# Fitting a nanobody to Immunity protein 7

How does a nanobody grip a surface where oily and aromatic side chains lie among charged ones? Covering the first kind is usually favorable, while stripping water from the second has a price. That is the problem posed by this patch of helices and loops on bacterial Immunity protein 7. All structures and binding outcomes here are computed, and none has been measured.

Our target: MIEVNGWAVIRESYKEEDDDNELLNSIVKQIESKLNELDYRNEFYSLKCLNGTYHLSIMVNHNHRTVTEHVIDFFKWIAQISKGSYGIMYVQDDEDIERGNEDKFKVWSMKKGKVVELNDIYLSPLNPEIEE

Our starting nanobody: QVQLVESGGGVVQAGGSLRLSCAASGSGIKILVMAWYRQAPGNVRRLVAAISMAFGSTNYEDSVRGRFTISRDNAENTVSLQMNSLKPEDTAIYYCNVDALIRGLSDVYESWGQGTQVTVSS

Structure prediction before any mutation:
Amino acid sequence: MIEVNGWAVIRESYKEEDDDNELLNSIVKQIESKLNELDYRNEFYSLKCLNGTYHLSIMVNHNHRTVTEHVIDFFKWIAQISKGSYGIMYVQDDEDIERGNEDKFKVWSMKKGKVVELNDIYLSPLNPEIEE
Amino acid sequence: QVQLVESGGGVVQAGGSLRLSCAASGSGIKILVMAWYRQAPGNVRRLVAAISMAFGSTNYEDSVRGRFTISRDNAENTVSLQMNSLKPEDTAIYYCNVDALIRGLSDVYESWGQGTQVTVSS
């Protein structure tokens, strides 16, 4: 089983002096259109405006890796179209024994138009060692 | 609910080329990912190449990188695998794979093709 939990704050620019409301609105419309195409039942993603700030939430539970790769690609696409967005996505695959990831998270960090894969240092390992 | 039609397999000499094609159809489907897997005799089925239908990003098995090219046609819900510089090790049954959303379902629906044989003679 593969679990994905993540979020992003949607921003058009990573510098405040470069704020552009028309660009932000265009980005949000692109995201809304993509969500209507891919997630019309709002089962994977949620985009909300809270106190003037747009928040994307990602919650996926699935048993197929190609679906997880699609979700990671969506996260990367967000970064490409919205250079100011930042966020984080935690992925746990309890069957990824080949790479030794069965009890830990992999992390995708979004900032400045890029998504970087990292090892989790906060929640992993999920099954703490029992000291003998 | 998702129908897959595969084509393009066959027998070719080493160094040759083949192009596989797979078309997906079905009422109310939205295709997330299309992929090719292969299974050699006595081995498990392994990913060869995948493409995001929404985003166009691709993923390749290391042994085929630079020789195989996966491409999409969103208008036809079709994926193709161009296989160049074929080697005897590429001999396998190749399967089309689709992950889709189907109207009325709460989850992603996976579907597999029937498989097509690719044989590379030395």

Numbering runs sequentially along each chain, without an antibody scheme. Each step alters the parent, meaning the best binder so far, within its binding loops, CDR1 to CDR3. At the outset, the nanobody has no reliable predicted placement.

## 1. Positions 33 and 57

Leucine in place of Val33, with tyrosine in place of Ser57, is worth a look, because it improves predicted binding. A defined complex appears. In CDR1, Leu33 rests against target Thr66. In CDR2, Tyr57 lies across the target's helical Asp73, Lys76 and Trp77, hydrogen bonding to Gln80 and the Trp77 backbone. We carry both forward.

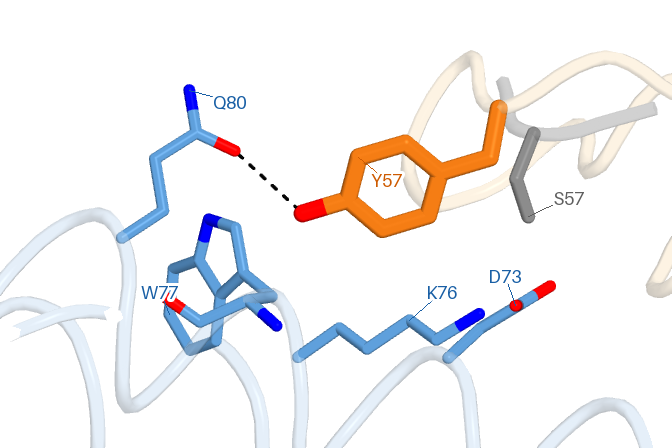
Tyrosine (orange) in place of Ser57 (gray), with target Asp73, Lys76, Trp77 and Gln80 (blue). Dashes in these pictures mark polar contacts in a single prediction; the text goes by what most predictions agree on, which may be fewer bonds.

## 2. Positions 54 and 99

With proline in place of Ala54 and glutamine in place of Asp99, the variant is predicted to outperform the parent. Pro54 keeps a backbone hydrogen bond to target Lys34 and contact with Leu38, and adds His70. Its ring may also stiffen CDR2. In CDR3, Gln99 hydrogen bonds to target Thr66, as aspartate does. Binder Leu32 and Leu101 gain contact with target Val67 and Tyr40, respectively. Both substitutions stay.

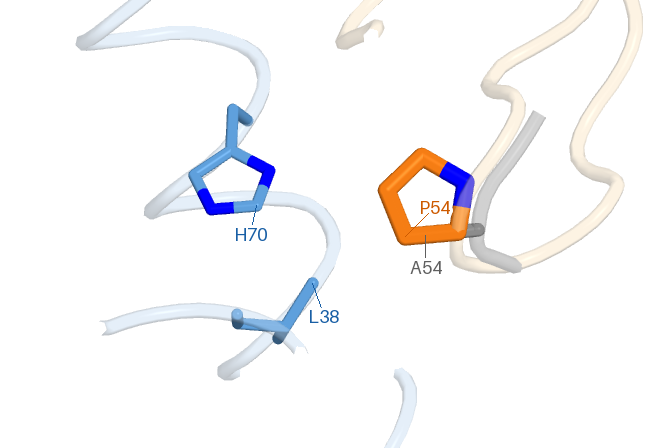
Proline in place of Ala54, with target Leu38 and His70.

## 3. Positions 55 and 57

In predicted binding, arginine in place of Phe55 with phenylalanine in place of Tyr57 is a large setback. No dependable complex remains. The parent's Phe55 nestles among target Lys34, Leu38, His70, Asp73, Phe74 and Trp77, where burying a charge is probably costly. Position 57 also loses its hydroxyl, so the causes are entangled.

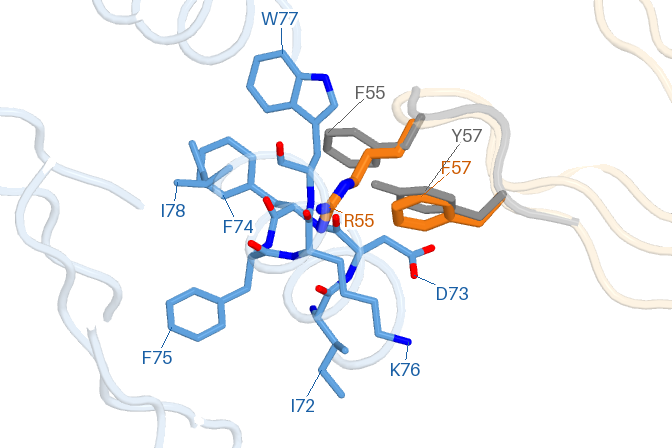
Arg55 and Phe57 overlaid on the parent's pose, near target Asp73, Phe74, Lys76 and Trp77.

## 4. Positions 32 and 52

With tyrosine in place of Leu32 and threonine in place of Ser52, modelled binding strength shrinks sharply. The nanobody cannot be placed with confidence. In the parent, Leu32 fits against target Thr66, Val67 and His70, while Ser52 grazes target Asp73. Both replacements add bulk, perhaps more than there is room for.

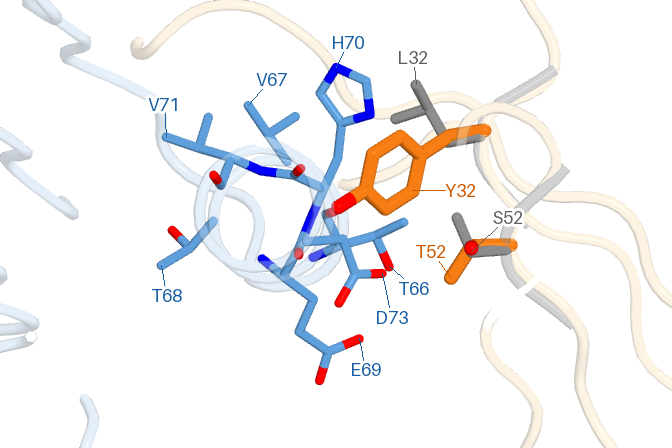
Tyr32 and Thr52 overlaid on the parent's pose, near target Thr66, Val67, His70 and Asp73.

## 5. Positions 33 and 105

Given valine in place of Leu33 and aspartate in place of Leu105, the nanobody is expected to bind about as well. Either residue at 33 only brushes target Thr66. Position 105 loses its backbone hydrogen bond to target Arg41, and the Leu32 and Leu101 contacts that the binder gains in step 2 lapse, apparently cheaply. We keep the parent.

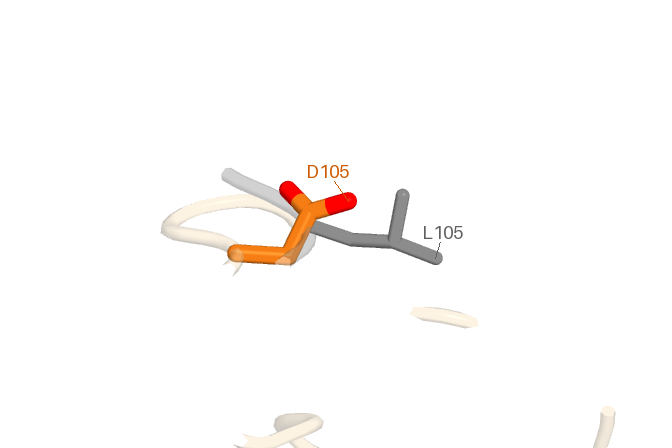
Aspartate in place of Leu105, with no target residue close enough to draw.

## 6. Positions 28 and 103

Phenylalanine in place of Gly28, with aspartate in place of Arg103, impairs predicted binding. Gly28 skims target Tyr40, but Phe28 finds no lasting partner. Asp103 trades arginine's packing and backbone hydrogen bond with Tyr40 for a salt bridge to target Arg41. Binder Lys30 gains target Leu38, while binder Leu101 slips off Tyr40. Uncovering that ring may outweigh the gains.

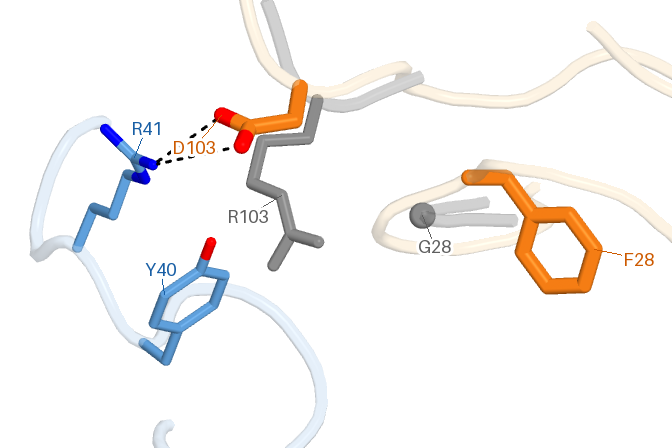
Asp103 and Phe28 in the binder, with target Tyr40 and Arg41.

## 7. Positions 101 and 107

With asparagine in place of both Leu101 and Asp107, the variant is predicted to perform far worse than the parent. Its placement becomes uncertain. The parent's Leu101 meets target Tyr40 and Phe44, and a polar amide probably suits those rings poorly. Binder Asp107 only grazes target Asn63, but we cannot exclude a role for its charge.

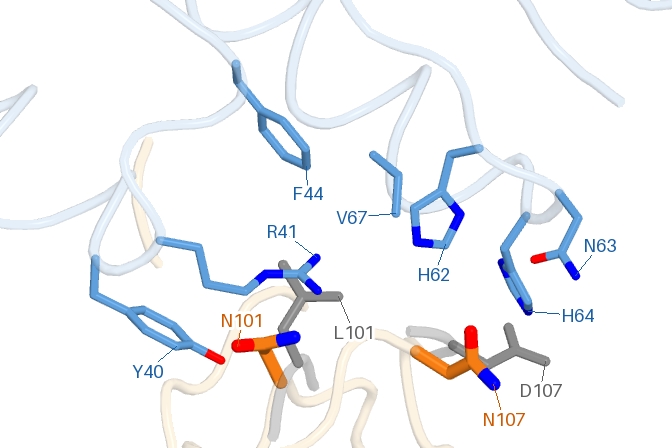
Asn101 and Asn107 overlaid on the parent's pose, near target Tyr40, Phe44 and Asn63.

## 8. Positions 54 and 99

Leucine in place of Pro54, with aspartate in place of Gln99, is a large loss in computed binding. No convincing complex emerges to show what becomes of the contacts with target Lys34, Leu38, His70 and Thr66. Since Asp99 permits a complex in step 1, suspicion falls on leucine, which may crowd a site that accepts alanine or proline.

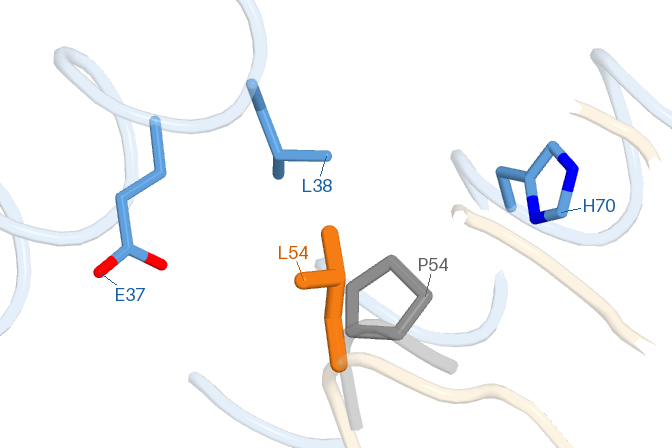
Leucine in place of Pro54, with target Glu37, Leu38 and His70.

## 9. Positions 30 and 33

With arginine in place of Lys30 and histidine in place of Leu33, predicted binding weakens. Arg30 retains lysine's contacts with target Tyr40 and the Glu37 backbone, adding an Asn36 backbone hydrogen bond and packing against Glu37 and Leu38. His33 still scarcely reaches target Thr66, and binder Leu101 loses its packing against Tyr40. These contacts do not readily explain the decline.

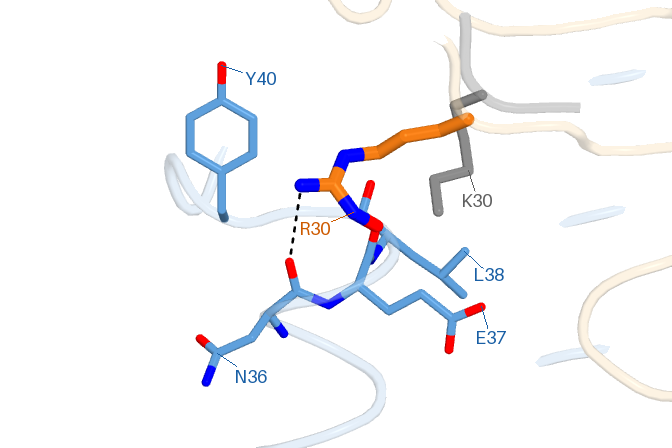
Arginine in place of Lys30, with target Asn36, Glu37, Leu38 and Tyr40.

## 10. Positions 52 and 102

Given asparagine in place of Ser52 and phenylalanine in place of Ile102, the nanobody is expected to bind far worse. It has no trustworthy placement. The parent's Ser52 sits beside target Asp73, and its Ile102 backbone hydrogen bonds to target Tyr40. Enlarging residue 52 again accompanies a collapse, suggesting tight space, though neither case isolates it.

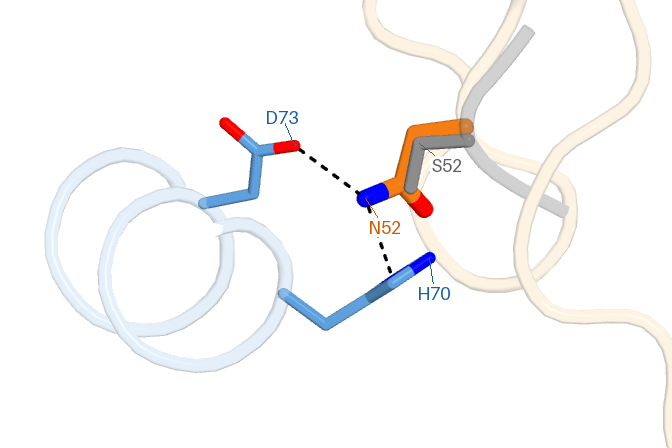
Asparagine in place of Ser52, with target His70 and Asp73.

## 11. Positions 30 and 105

Arginine in place of Lys30, with alanine in place of Leu105, deserves a look, because it doesn't move predicted binding. Residue 30 shifts its hydrogen bond from the backbone of target Glu37 to that of Leu38. Ala105 disengages, and binder Tyr57 loses packing against target Trp77. The parent stays, and the tolerance of arginine points toward His33 as the trouble in step 9.

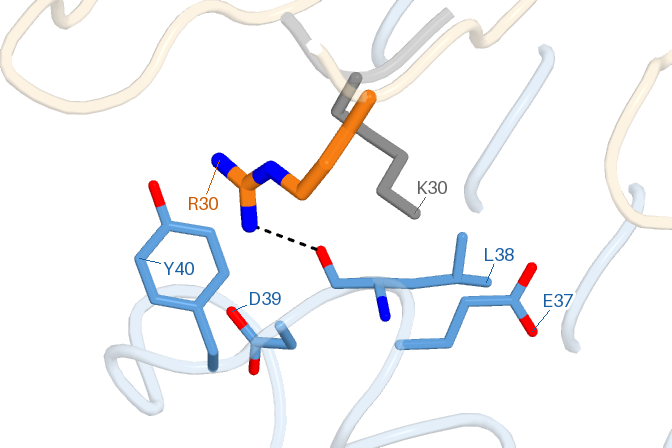
Arginine in place of Lys30, with target Glu37, Leu38, Asp39 and Tyr40.

## 12. Positions 57 and 105

With phenylalanine in place of Tyr57 and isoleucine in place of Leu105, predicted performance is on par with the parent, which we keep. Phe57 loses tyrosine's hydrogen bonds but covers target Asp73, Lys76, Trp77 and Gln80. Ile105 lets go of target Arg41. The ring at 57 seems to matter more than its hydroxyl, making Arg55 the likelier culprit in step 3.

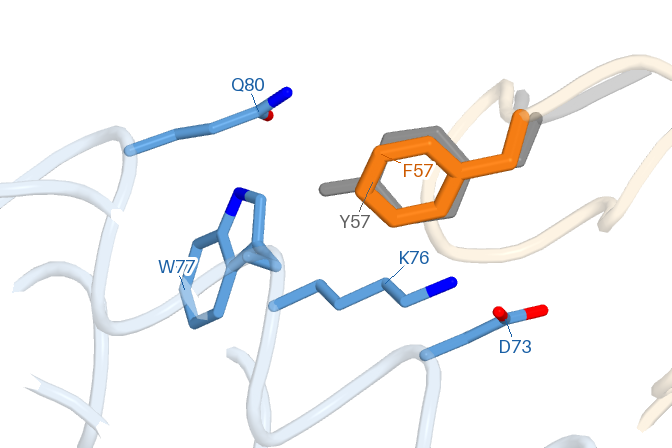
Phenylalanine in place of Tyr57, with target Asp73, Lys76, Trp77 and Gln80.

## 13. Position 33

Valine in place of Leu33, alone, is neither a gain nor a loss in modelled binding. Both side chains just brush target Thr66, although binder Leu32 loses target Val67. Leucine stays, but this suggests that Tyr57 drives the gain in step 1, with the caveat that the background has changed.

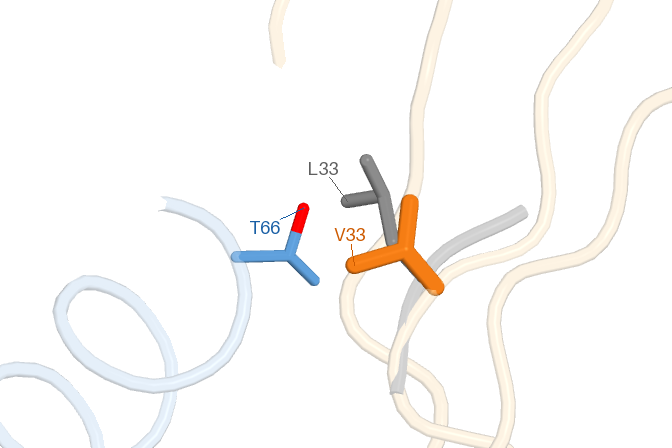
Valine in place of Leu33, with target Thr66.

## 14. Position 32

With isoleucine in place of Leu32, predicted binding strength persists. Ile32 holds target Thr66 and His70 but releases Val67, while binder Leu33 settles against Thr66. An aliphatic side chain of equal size apparently serves just as well. The parent is unchanged.

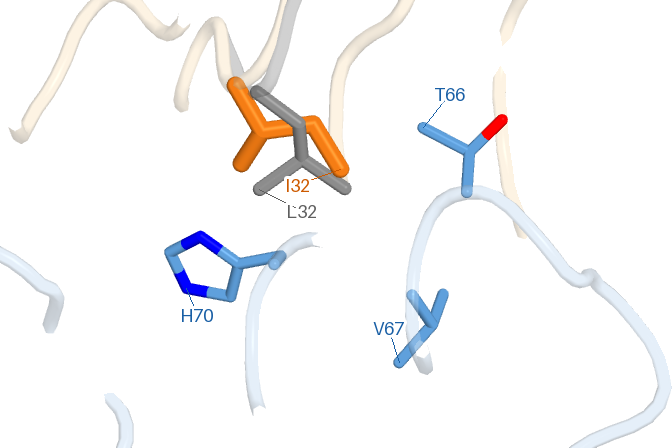
Isoleucine in place of Leu32, with target Thr66, Val67 and His70.

## 15. Positions 28 and 30

Given glutamine in place of Gly28 and alanine in place of Lys30, expected binding is much the same. Gln28 has no stable partner. Ala30 touches target Leu38, giving up lysine's contacts with Tyr40 and the Glu37 backbone, which therefore look dispensable. We stay with the parent.

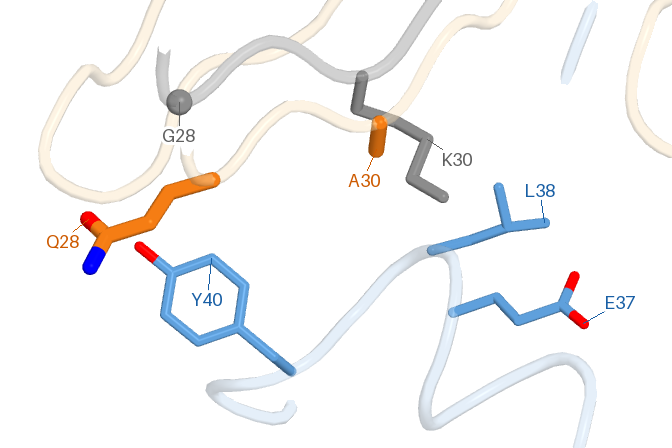
Ala30 and Gln28 in the binder, with target Glu37, Leu38 and Tyr40.

## 16. Positions 30 and 104

Isoleucine in place of both Lys30 and Gly104 improves predicted binding. Ile30, like alanine, exchanges lysine's contacts for target Leu38, a natural hydrophobic partner. Where glycine makes no lasting contact, Ile104 lies against the target loop at Asp39, Glu43 and Phe44. Binder Leu105 gains target Glu43, while binder Leu101 loses packing against Tyr40. We carry both forward without dividing the credit.

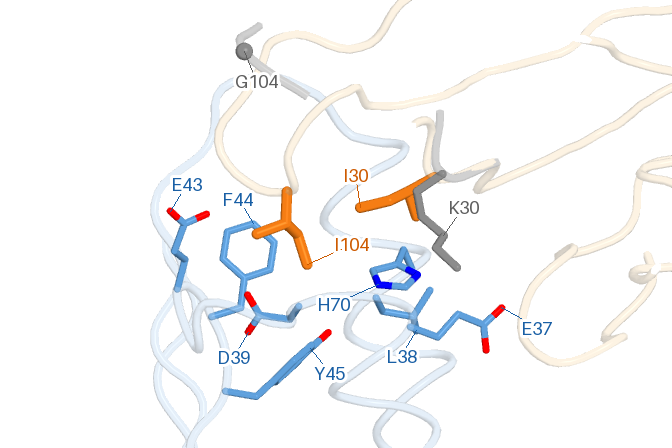
Ile104 and Ile30, with the old binder overlaid on the new pose, near target Leu38, Asp39, Glu43 and Phe44.

## 17. Position 104

With aspartate in place of Ile104, the variant is predicted to perform better than the parent. Asp104 gives up isoleucine's packing and only skims target Arg41 and Glu43, but its neighbors engage. Binder Arg103 meets target Tyr40, binder Leu105 reaches Asp39, and binder Asp107 hydrogen bonds to His64. A residue comfortable in water may let CDR3 settle more favorably. This becomes the parent.

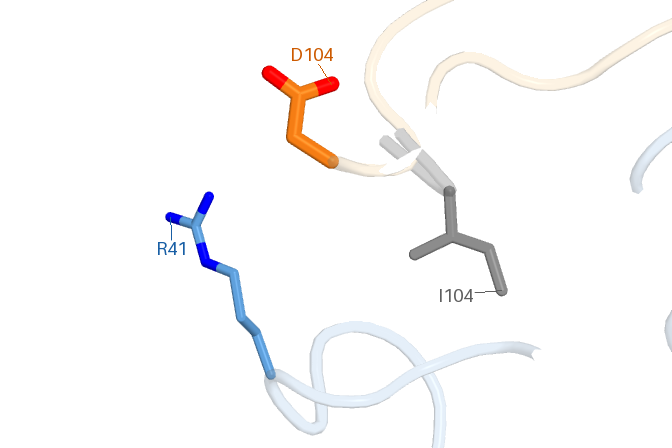
Aspartate in place of Ile104, with the old binder overlaid on the new pose, near target Arg41.

## 18. Positions 29 and 105

In predicted binding, valine in place of Ile29 with aspartate in place of Leu105 is a setback. Neither residue at 29 holds the target. By now Leu105 lies against target Asp39, Glu43 and Phe44, with a backbone hydrogen bond to His62. Asp105 loses all of this, and binder Asp107 releases target His64. New contacts, including a salt bridge from binder Asp104 to target Arg41, apparently fall short. Aspartate at 105 is tolerated in step 5, plausibly because leucine has no packing to lose there.

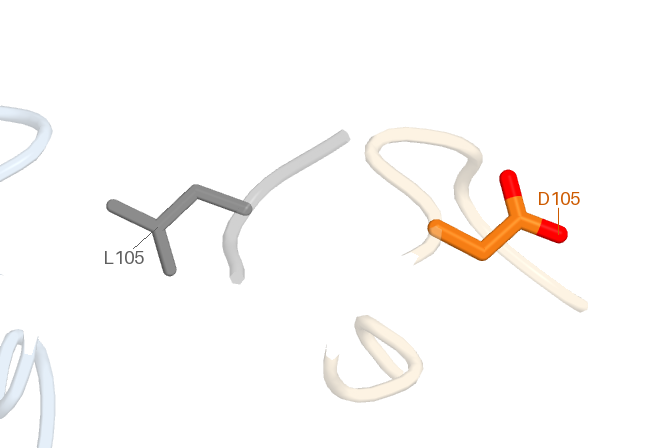
Aspartate in place of Leu105, with the old binder overlaid on the new pose and no target residue close enough to draw.

## What this target wants

The best design comes from step 17 and carries Ile30, Leu33, Pro54, Tyr57, Gln99 and Asp104. Its predicted binding is far better than the start's, with moderate confidence in the interface.

Its sequence: QVQLVESGGGVVQAGGSLRLSCAASGSGIIILLMAWYRQAPGNVRRLVAAISMPFGYTNYEDSVRGRFTISRDNAENTVSLQMNSLKPEDTAIYYCNVQALIRDLSDVYESWGQGTQVTVSS

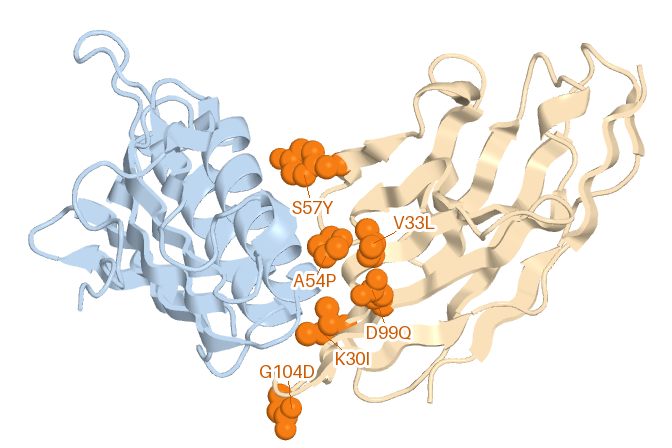
The final complex, with the target pale blue, the binder pale orange and side chains that differ from the start as orange spheres.

Against the target's helices, the predictions favor two aromatic rings from CDR2: Phe55 amid target Leu38, Phe74 and Trp77, and tyrosine or phenylalanine at binder position 57. Around them, they favor compact proline at 54, small serine at 52, and leucine or isoleucine at 32. Binder Gln99 supplies a hydrogen bond to target Thr66. Binder position 30 is permissive, with isoleucine meeting target Leu38, and position 33 accepts leucine or valine.

Along CDR3, they favor Arg103 against target Tyr40, aspartate over isoleucine at 104 and, in that setting, leucine at 105. Binder Asp107 and Val108 complete the interface at target His64.

They disfavor a charge at binder position 55, extra bulk at 32, 52 or 54, histidine at 33, asparagine at 101, and aspartate at 103 or at a well-packed 105. Each of these warnings comes from paired substitutions, so each remains an inference.